# Editing a minibinder against ribosomal protein bS6

The target was bS6, a protein of the bacterial small ribosomal subunit. All structures and effects on binding described here were computed, not measured.

Target sequence: MTLLRTVRGPGSPPGPQGGDALLMRAYELMIILDAELEESVIQGVINRTSEMVSASGGNVATTDKWGRRRFAYEIDHKTEGFYVVLEIVTEAQNLDDVDRFLRLADETVRHKIIRLPDKEAARRGLFGEEAAPASAG

Starting 82-residue minibinder: QNYTVYIFYFPDVNRFLVERKDDDKGEFSDNEFVLDKINDDGSVTIYYYDDDGDEKTLTVPADKAKVKDGDDPDKPNAAYIQ

Backbone model:
Amino acid sequence: MTLLRTVRGPGSPPGPQGGDALLMRAYELMIILDAELEESVIQGVINRTSEMVSASGGNVATTDKWGRRRFAYEIDHKTEGFYVVLEIVTEAQNLDDVDRFLRLADETVRHKIIRLPDKEAARRGLFGEEAAPASAG
Amino acid sequence: QNYTVYIFYFPDVNRFLVERKDDDKGEFSDNEFVLDKINDDGSVTIYYYDDDGDEKTLTVPADKAKVKDGDDPDKPNAAYIQ
């Protein structure tokens, strides 16, 4: 007579067996560039940023050009800028090289690097596995 | 906690940027905030990683949260992102 295992294991499985995902960090990088720049120069800054991310072992998952936008106040004699937002996933503990590059680049008006909480990055699918858990909610 | 949290909404790209201003110093925080949700009562929930690497959440009462249009020239300066 075989005893049934009344123990459920429903809660443990699927397991995200992405051990690498537990070591990854996700960032949102907003870059505001001089709006007077030629498109090719803007693309050059984006490409250089992406190369630096790749060189550190990271990946630029998305590049989103928000385009030209007006400021409420003049910044450095400018009334608008070109906005680019990158979503970055990396094992690196920081993006200091990228931060320094953008801080020193004449093309950059402003930038901001935001580490995304791991649950938010996973919800966005940046860690590869989960598509949209909130929609199940 | 004398602060104001600005949530800049960009409708055409459907994205939010969050900045916290210290009202006593008139300075914006360097904290890396992400919007979780805008609640029905007008409060907002944001989250971030603290200096110890721990994920934290903060619910900002409605009277301390200001949702702004990111594209309106009469709205807050994009320099808040800095």

In the starting model, binder Phe10, Val13 and Arg15 gathered around target Trp66, while binder Val34, Tyr47, Tyr49 and Glu55 rested against target Pro117. Binder Asp12 and Asp71 formed salt bridges with target Arg69, and binder Glu19 paired with target Lys112. This design served as the first lead, and each mutant was built from and compared with the current lead.

## 1. Asp12→Glu/Val13→Ala

Asp12→Glu/Val13→Ala was predicted to impair binding severely. These binder loop residues had met target Arg69 and Trp66, respectively. Lengthening the acid or trimming the hydrophobic side chain may have spoiled the fit, but the mutant could not be placed reliably, so the cause stayed open.

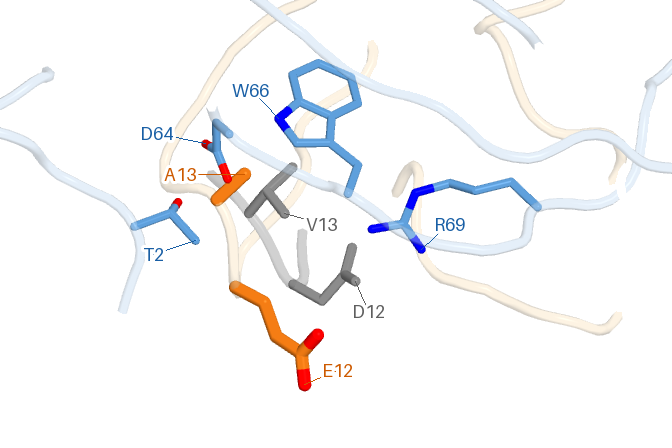
Asp12→Glu/Val13→Ala near target Asp64, Trp66 and Arg69, with old side chains gray, new ones orange and target residues blue. Throughout, dashed lines are the polar contacts of just the one model drawn; the discussion ignores those that don't recur across predictions.

## 2. Tyr47→Arg/Lys75→Tyr

Predicted binding weakened sharply with Tyr47→Arg/Lys75→Tyr. Binder Tyr47, on strand 5, had lain against target Pro117, while binder loop residue Lys75 only grazed target Ala72. Aromatic rings pack well on proline, but with paired edits and no dependable pose, neither could be blamed.

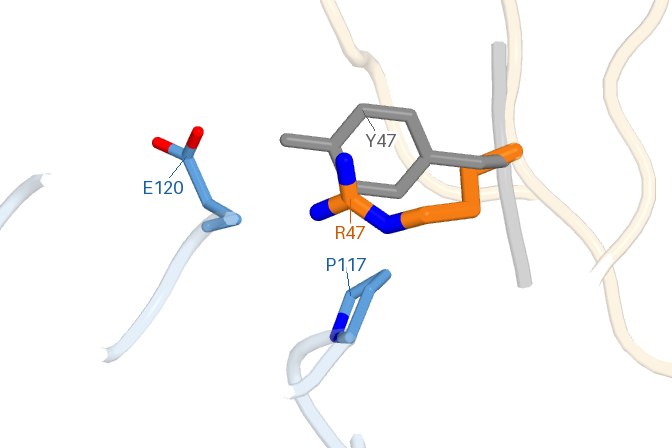
Tyr47→Arg, overlaid on the earlier pose, beside target Pro117 and Glu120.

## 3. Gly53→Asp

Gly53→Asp was predicted to improve binding and was carried forward. The strand 6 glycine had made no lasting contact, whereas aspartate formed a salt bridge with target Arg25 as the pose shifted. That added charge pair probably accounted for the gain.

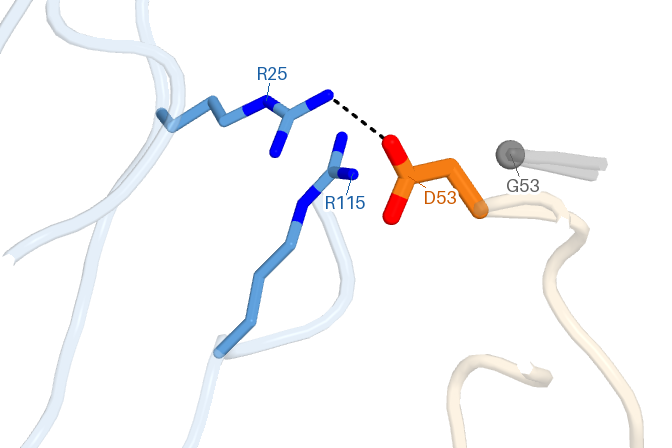
Gly53→Asp with target Arg25 and Arg115.

## 4. Arg15→Asp

Arg15→Asp was predicted to weaken binding. On strand 2, the arginine had paired with target Glu87, despite lying near target Arg124. Aspartate still touched target Trp66 in a shifted pose, but lost the bridge and approached target Glu28, apparently exchanging attraction for repulsion.

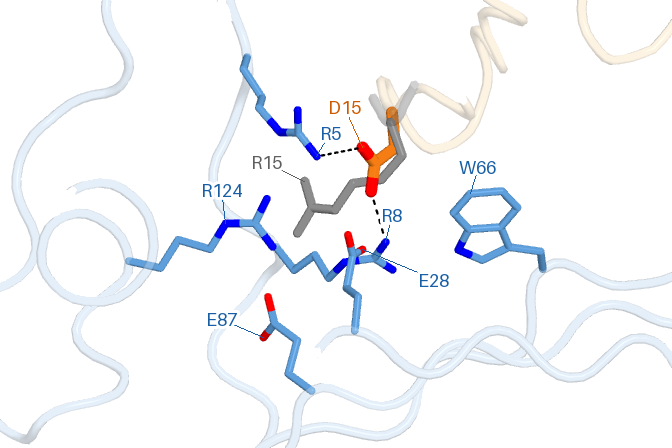
Arg15→Asp among target Glu28, Trp66, Glu87 and Arg124.

## 5. Glu32→Trp/Asp71→Tyr

The loop edits Glu32→Trp/Asp71→Tyr greatly impaired predicted binding. The tryptophan extended contact from target Ile114 to Lys112 and Ile113. The tyrosine packed and hydrogen-bonded along target Arg69, Arg70 and Phe71, replacing a salt bridge to Arg69. The binder moved, and its Arg15 paired with target Glu28. Removing two acids from beside basic residues may have outweighed the added contacts.

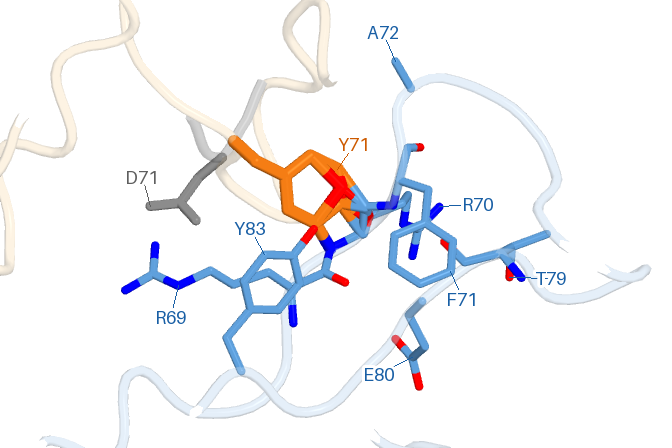
Asp71→Tyr alongside target Arg69, Arg70 and Phe71.

## 6. Asn14→Asp/Leu17→Val/Tyr49→Phe

Asn14→Asp/Leu17→Val/Tyr49→Phe was predicted to strengthen binding and became the current lead. On binder strand 2, Asp14 gained a hydrogen bond to the backbone of target Ala134, and position 17 switched from target Met30 to Trp66. On strand 5, Phe49 added target Leu116 to its contacts with Arg115 and Pro117. The altered pose also paired binder Asp74 with target Arg70. This mutant alone could not apportion the credit.

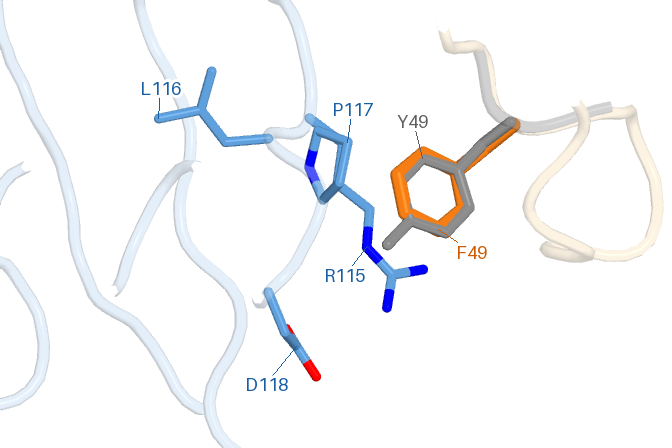
Tyr49→Phe by target Arg115, Leu116, Pro117 and Asp118.

## 7. Val18→Leu

Val18→Leu left predicted binding essentially unchanged and was not kept. Both residues hydrogen-bonded to target Lys112 through the strand 2 backbone, which may explain why side-chain size mattered little. A shift brought binder Val34 against target Leu116 without evident benefit.

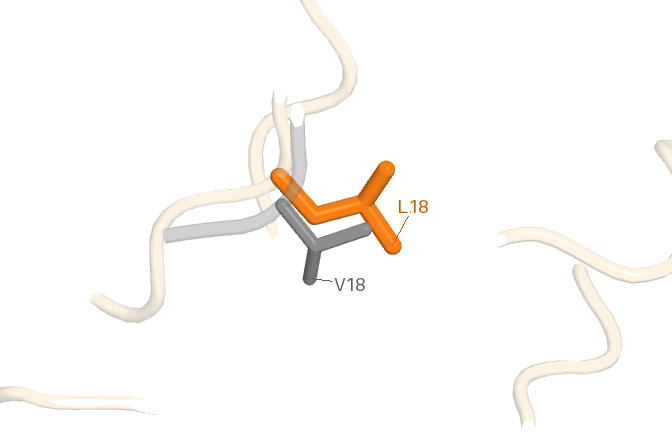
Val18→Leu, with no target residue near enough to draw.

## 8. Asn31→Gln/Phe33→Tyr

With Asn31→Gln/Phe33→Tyr, binding was predicted to improve, and both loop edits joined the current lead. Their own contacts did not explain this: position 31 lost a faint touch on target Lys112, and position 33 still only brushed target Ile114. The effect may have been indirect, since binder Glu32 gained a salt bridge to target Lys112, although binder Val18 lost its hydrogen bond there.

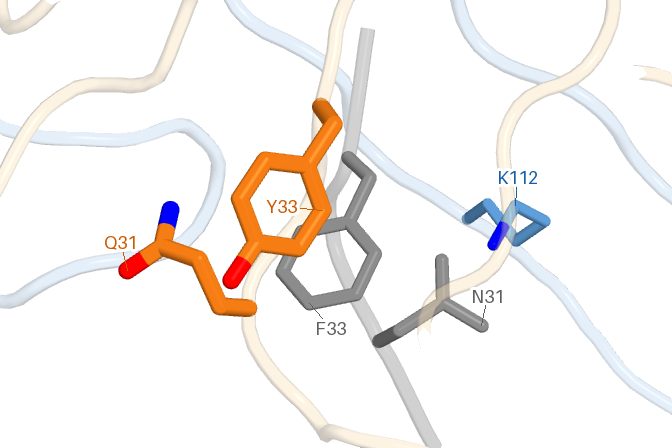
Asn31→Gln/Phe33→Tyr near target Lys112.

## 9. Asn77→Arg

Asn77→Arg was predicted to impair binding. This loop position went from having no stable contact to skimming target Ala72, while the binder shifted and its Pro73 came away from that alanine. The long, positive side chain may have unsettled the loop.

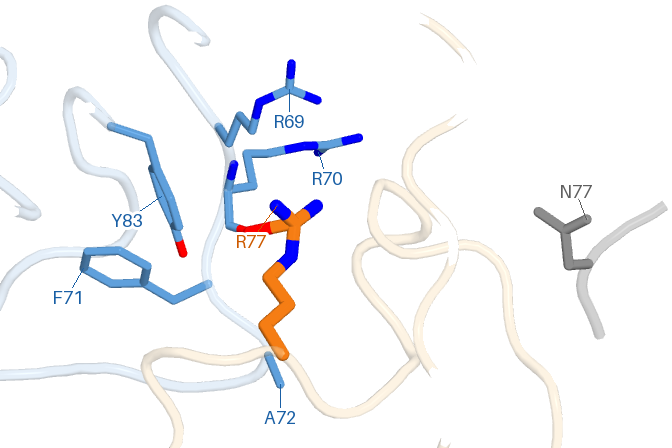
Asn77→Arg near target Arg69, Arg70, Phe71 and Ala72, with the old binder overlaid on the new pose.

## 10. Asp71→Asn/Pro76→Val/Asn77→Arg

Together, Asp71→Asn/Pro76→Val/Asn77→Arg weakened predicted binding. Position 71's salt bridge with target Arg69 became a hydrogen bond, and the other two loop positions stayed unengaged. Binder Asp14 also lost its hydrogen bond to target Ala134. Binder Arg77, already unfavorable alone, was a plausible contributor.

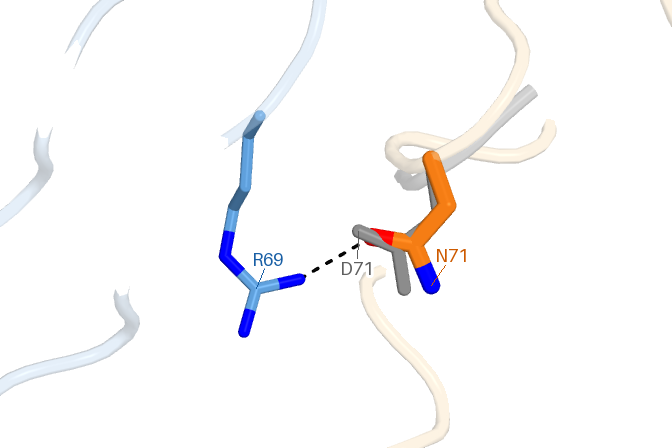
Asp71→Asn, from the triple mutant, facing target Arg69.

## 11. Asp71→Asn

On its own, Asp71→Asn made no appreciable difference to predicted binding, and the current lead kept aspartate. A hydrogen bond to target Arg69 seemed an adequate substitute for the salt bridge, pointing to the other edits as the source of the previous mutant's loss.

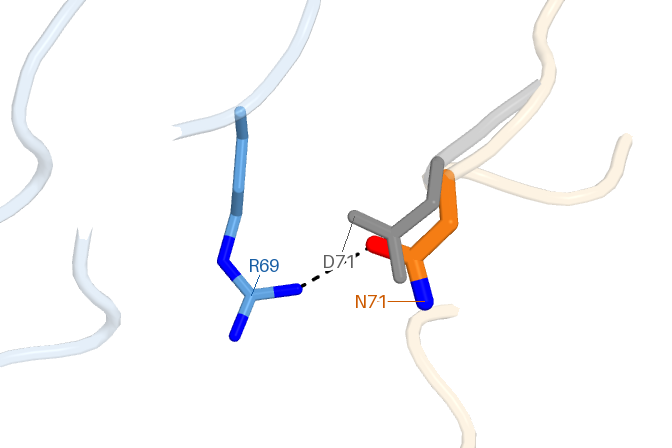
Asp71→Asn next to target Arg69.

## 12. Asp14→Thr/Glu19→Arg/Asp54→Glu

Binding was predicted to weaken with Asp14→Thr/Glu19→Arg/Asp54→Glu. On strand 2, binder Glu19 had bridged target Arg110 and Lys112, whereas arginine put a like charge near that lysine. Position 14 let go of target Ala134, position 54 remained uninvolved, and packing elsewhere rearranged. The charge reversal was a likely cause, though it was not isolated.

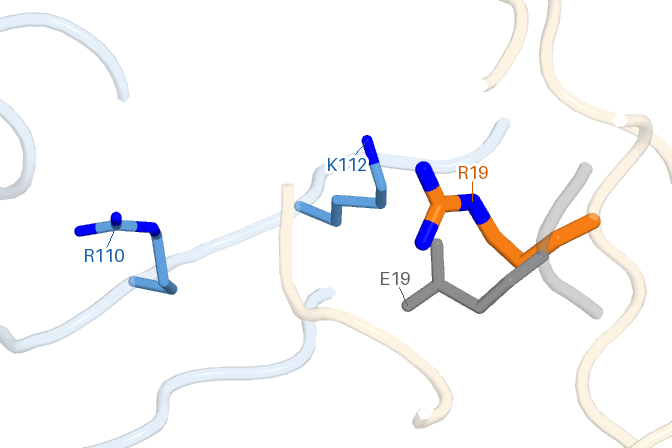
Glu19→Arg opposite target Arg110 and Lys112.

## 13. Val13→Tyr

Val13→Tyr impaired predicted binding. The ring reached target Asp64 as well as Trp66, but the pose moved, separating binder Asp12 from target Arg69 and binder Val17 from target Trp66. Tyrosine appeared too bulky for this loop site.

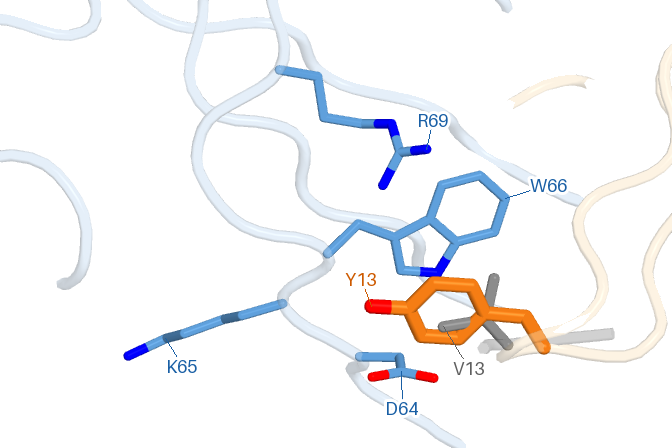
Val13→Tyr among target Asp64, Lys65, Trp66 and Arg69.

## 14. Lys37→Arg/Asp53→Val

Lys37→Arg/Asp53→Val was predicted to weaken binding. Position 37, on strand 4, made no persistent contact either way. Binder Val53 merely grazed target Arg25 and Arg115, so the lost salt bridge was the likelier cause. Binder Asp52 took over the pairing with target Arg25 in a shifted pose, apparently without compensating.

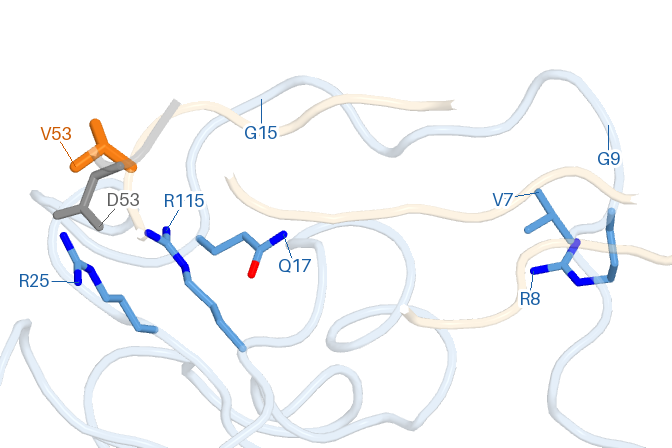
Asp53→Val near target Arg25 and Arg115.

## 15. Asp53→Glu

Predicted binding held about level with Asp53→Glu, which was not adopted. The longer acid kept the bridge to target Arg25 and added one to target Arg115. Negative charge here seemed to matter more than reach.

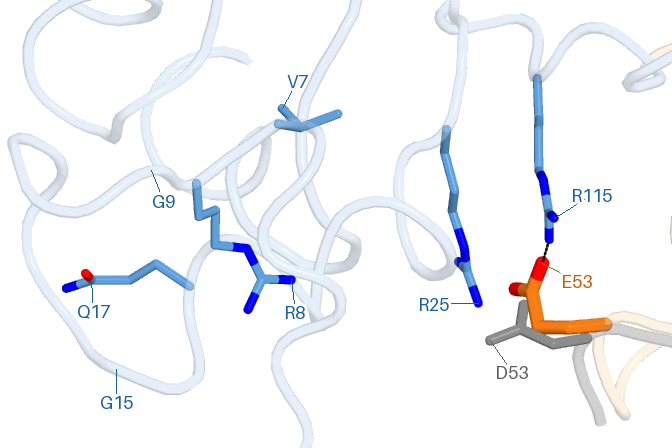
Asp53→Glu beside target Arg25 and Arg115.

## 16. Phe49→Tyr

The reversion Phe49→Tyr was predicted to impair binding. Tyrosine stayed against target Arg115 and Pro117 but lost Leu116, and the shifted binder gave up the hydrogen bond from its Asp14 to target Ala134. The hydroxyl probably suited this patch poorly, suggesting that phenylalanine had contributed to mutant 6's gain.

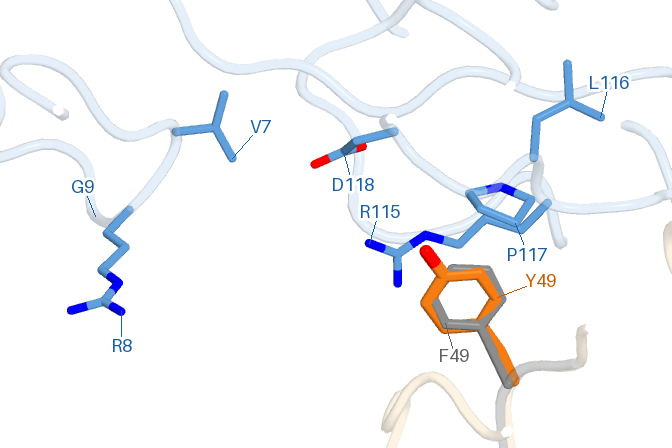
Phe49→Tyr with target Arg115, Leu116, Pro117 and Asp118.

## The final design

Mutant 8 was the best overall, with far stronger predicted binding than the start. It carried Asn14→Asp/Leu17→Val/Asn31→Gln/Phe33→Tyr/Tyr49→Phe/Gly53→Asp.

Final sequence: QNYTVYIFYFPDVDRFVVERKDDDKGEFSDQEYVLDKINDDGSVTIYYFDDDDDEKTLTVPADKAKVKDGDDPDKPNAAYIQ

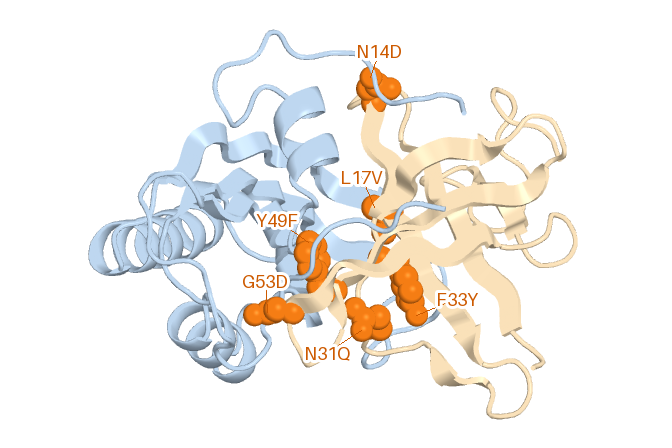
The final complex, with the target pale blue, the binder pale orange and side chains that differ from the start as orange spheres.

## What this target wants

The predictions favored two packing patches. Around target Trp66 sat binder Phe10, compact valines at 13 and 17, and Arg15, which also paired with target Glu87. Around target Pro117 sat binder Val34, Tyr47 and Phe49, with phenylalanine preferred to tyrosine at 49.

They also favored acids facing the target's basic residues: aspartate or glutamate at binder position 53 for target Arg25, binder Glu19 and Glu32 for target Lys112, and binder Asp12 for target Arg69. Binder position 71 accepted either aspartate or asparagine.

The changes to avoid, by these predictions, were tyrosine at binder position 13, aspartate at 15 and arginine at 77. Combinations that replaced interface acids with hydrophobic or positive residues also fared poorly, even when they added contacts.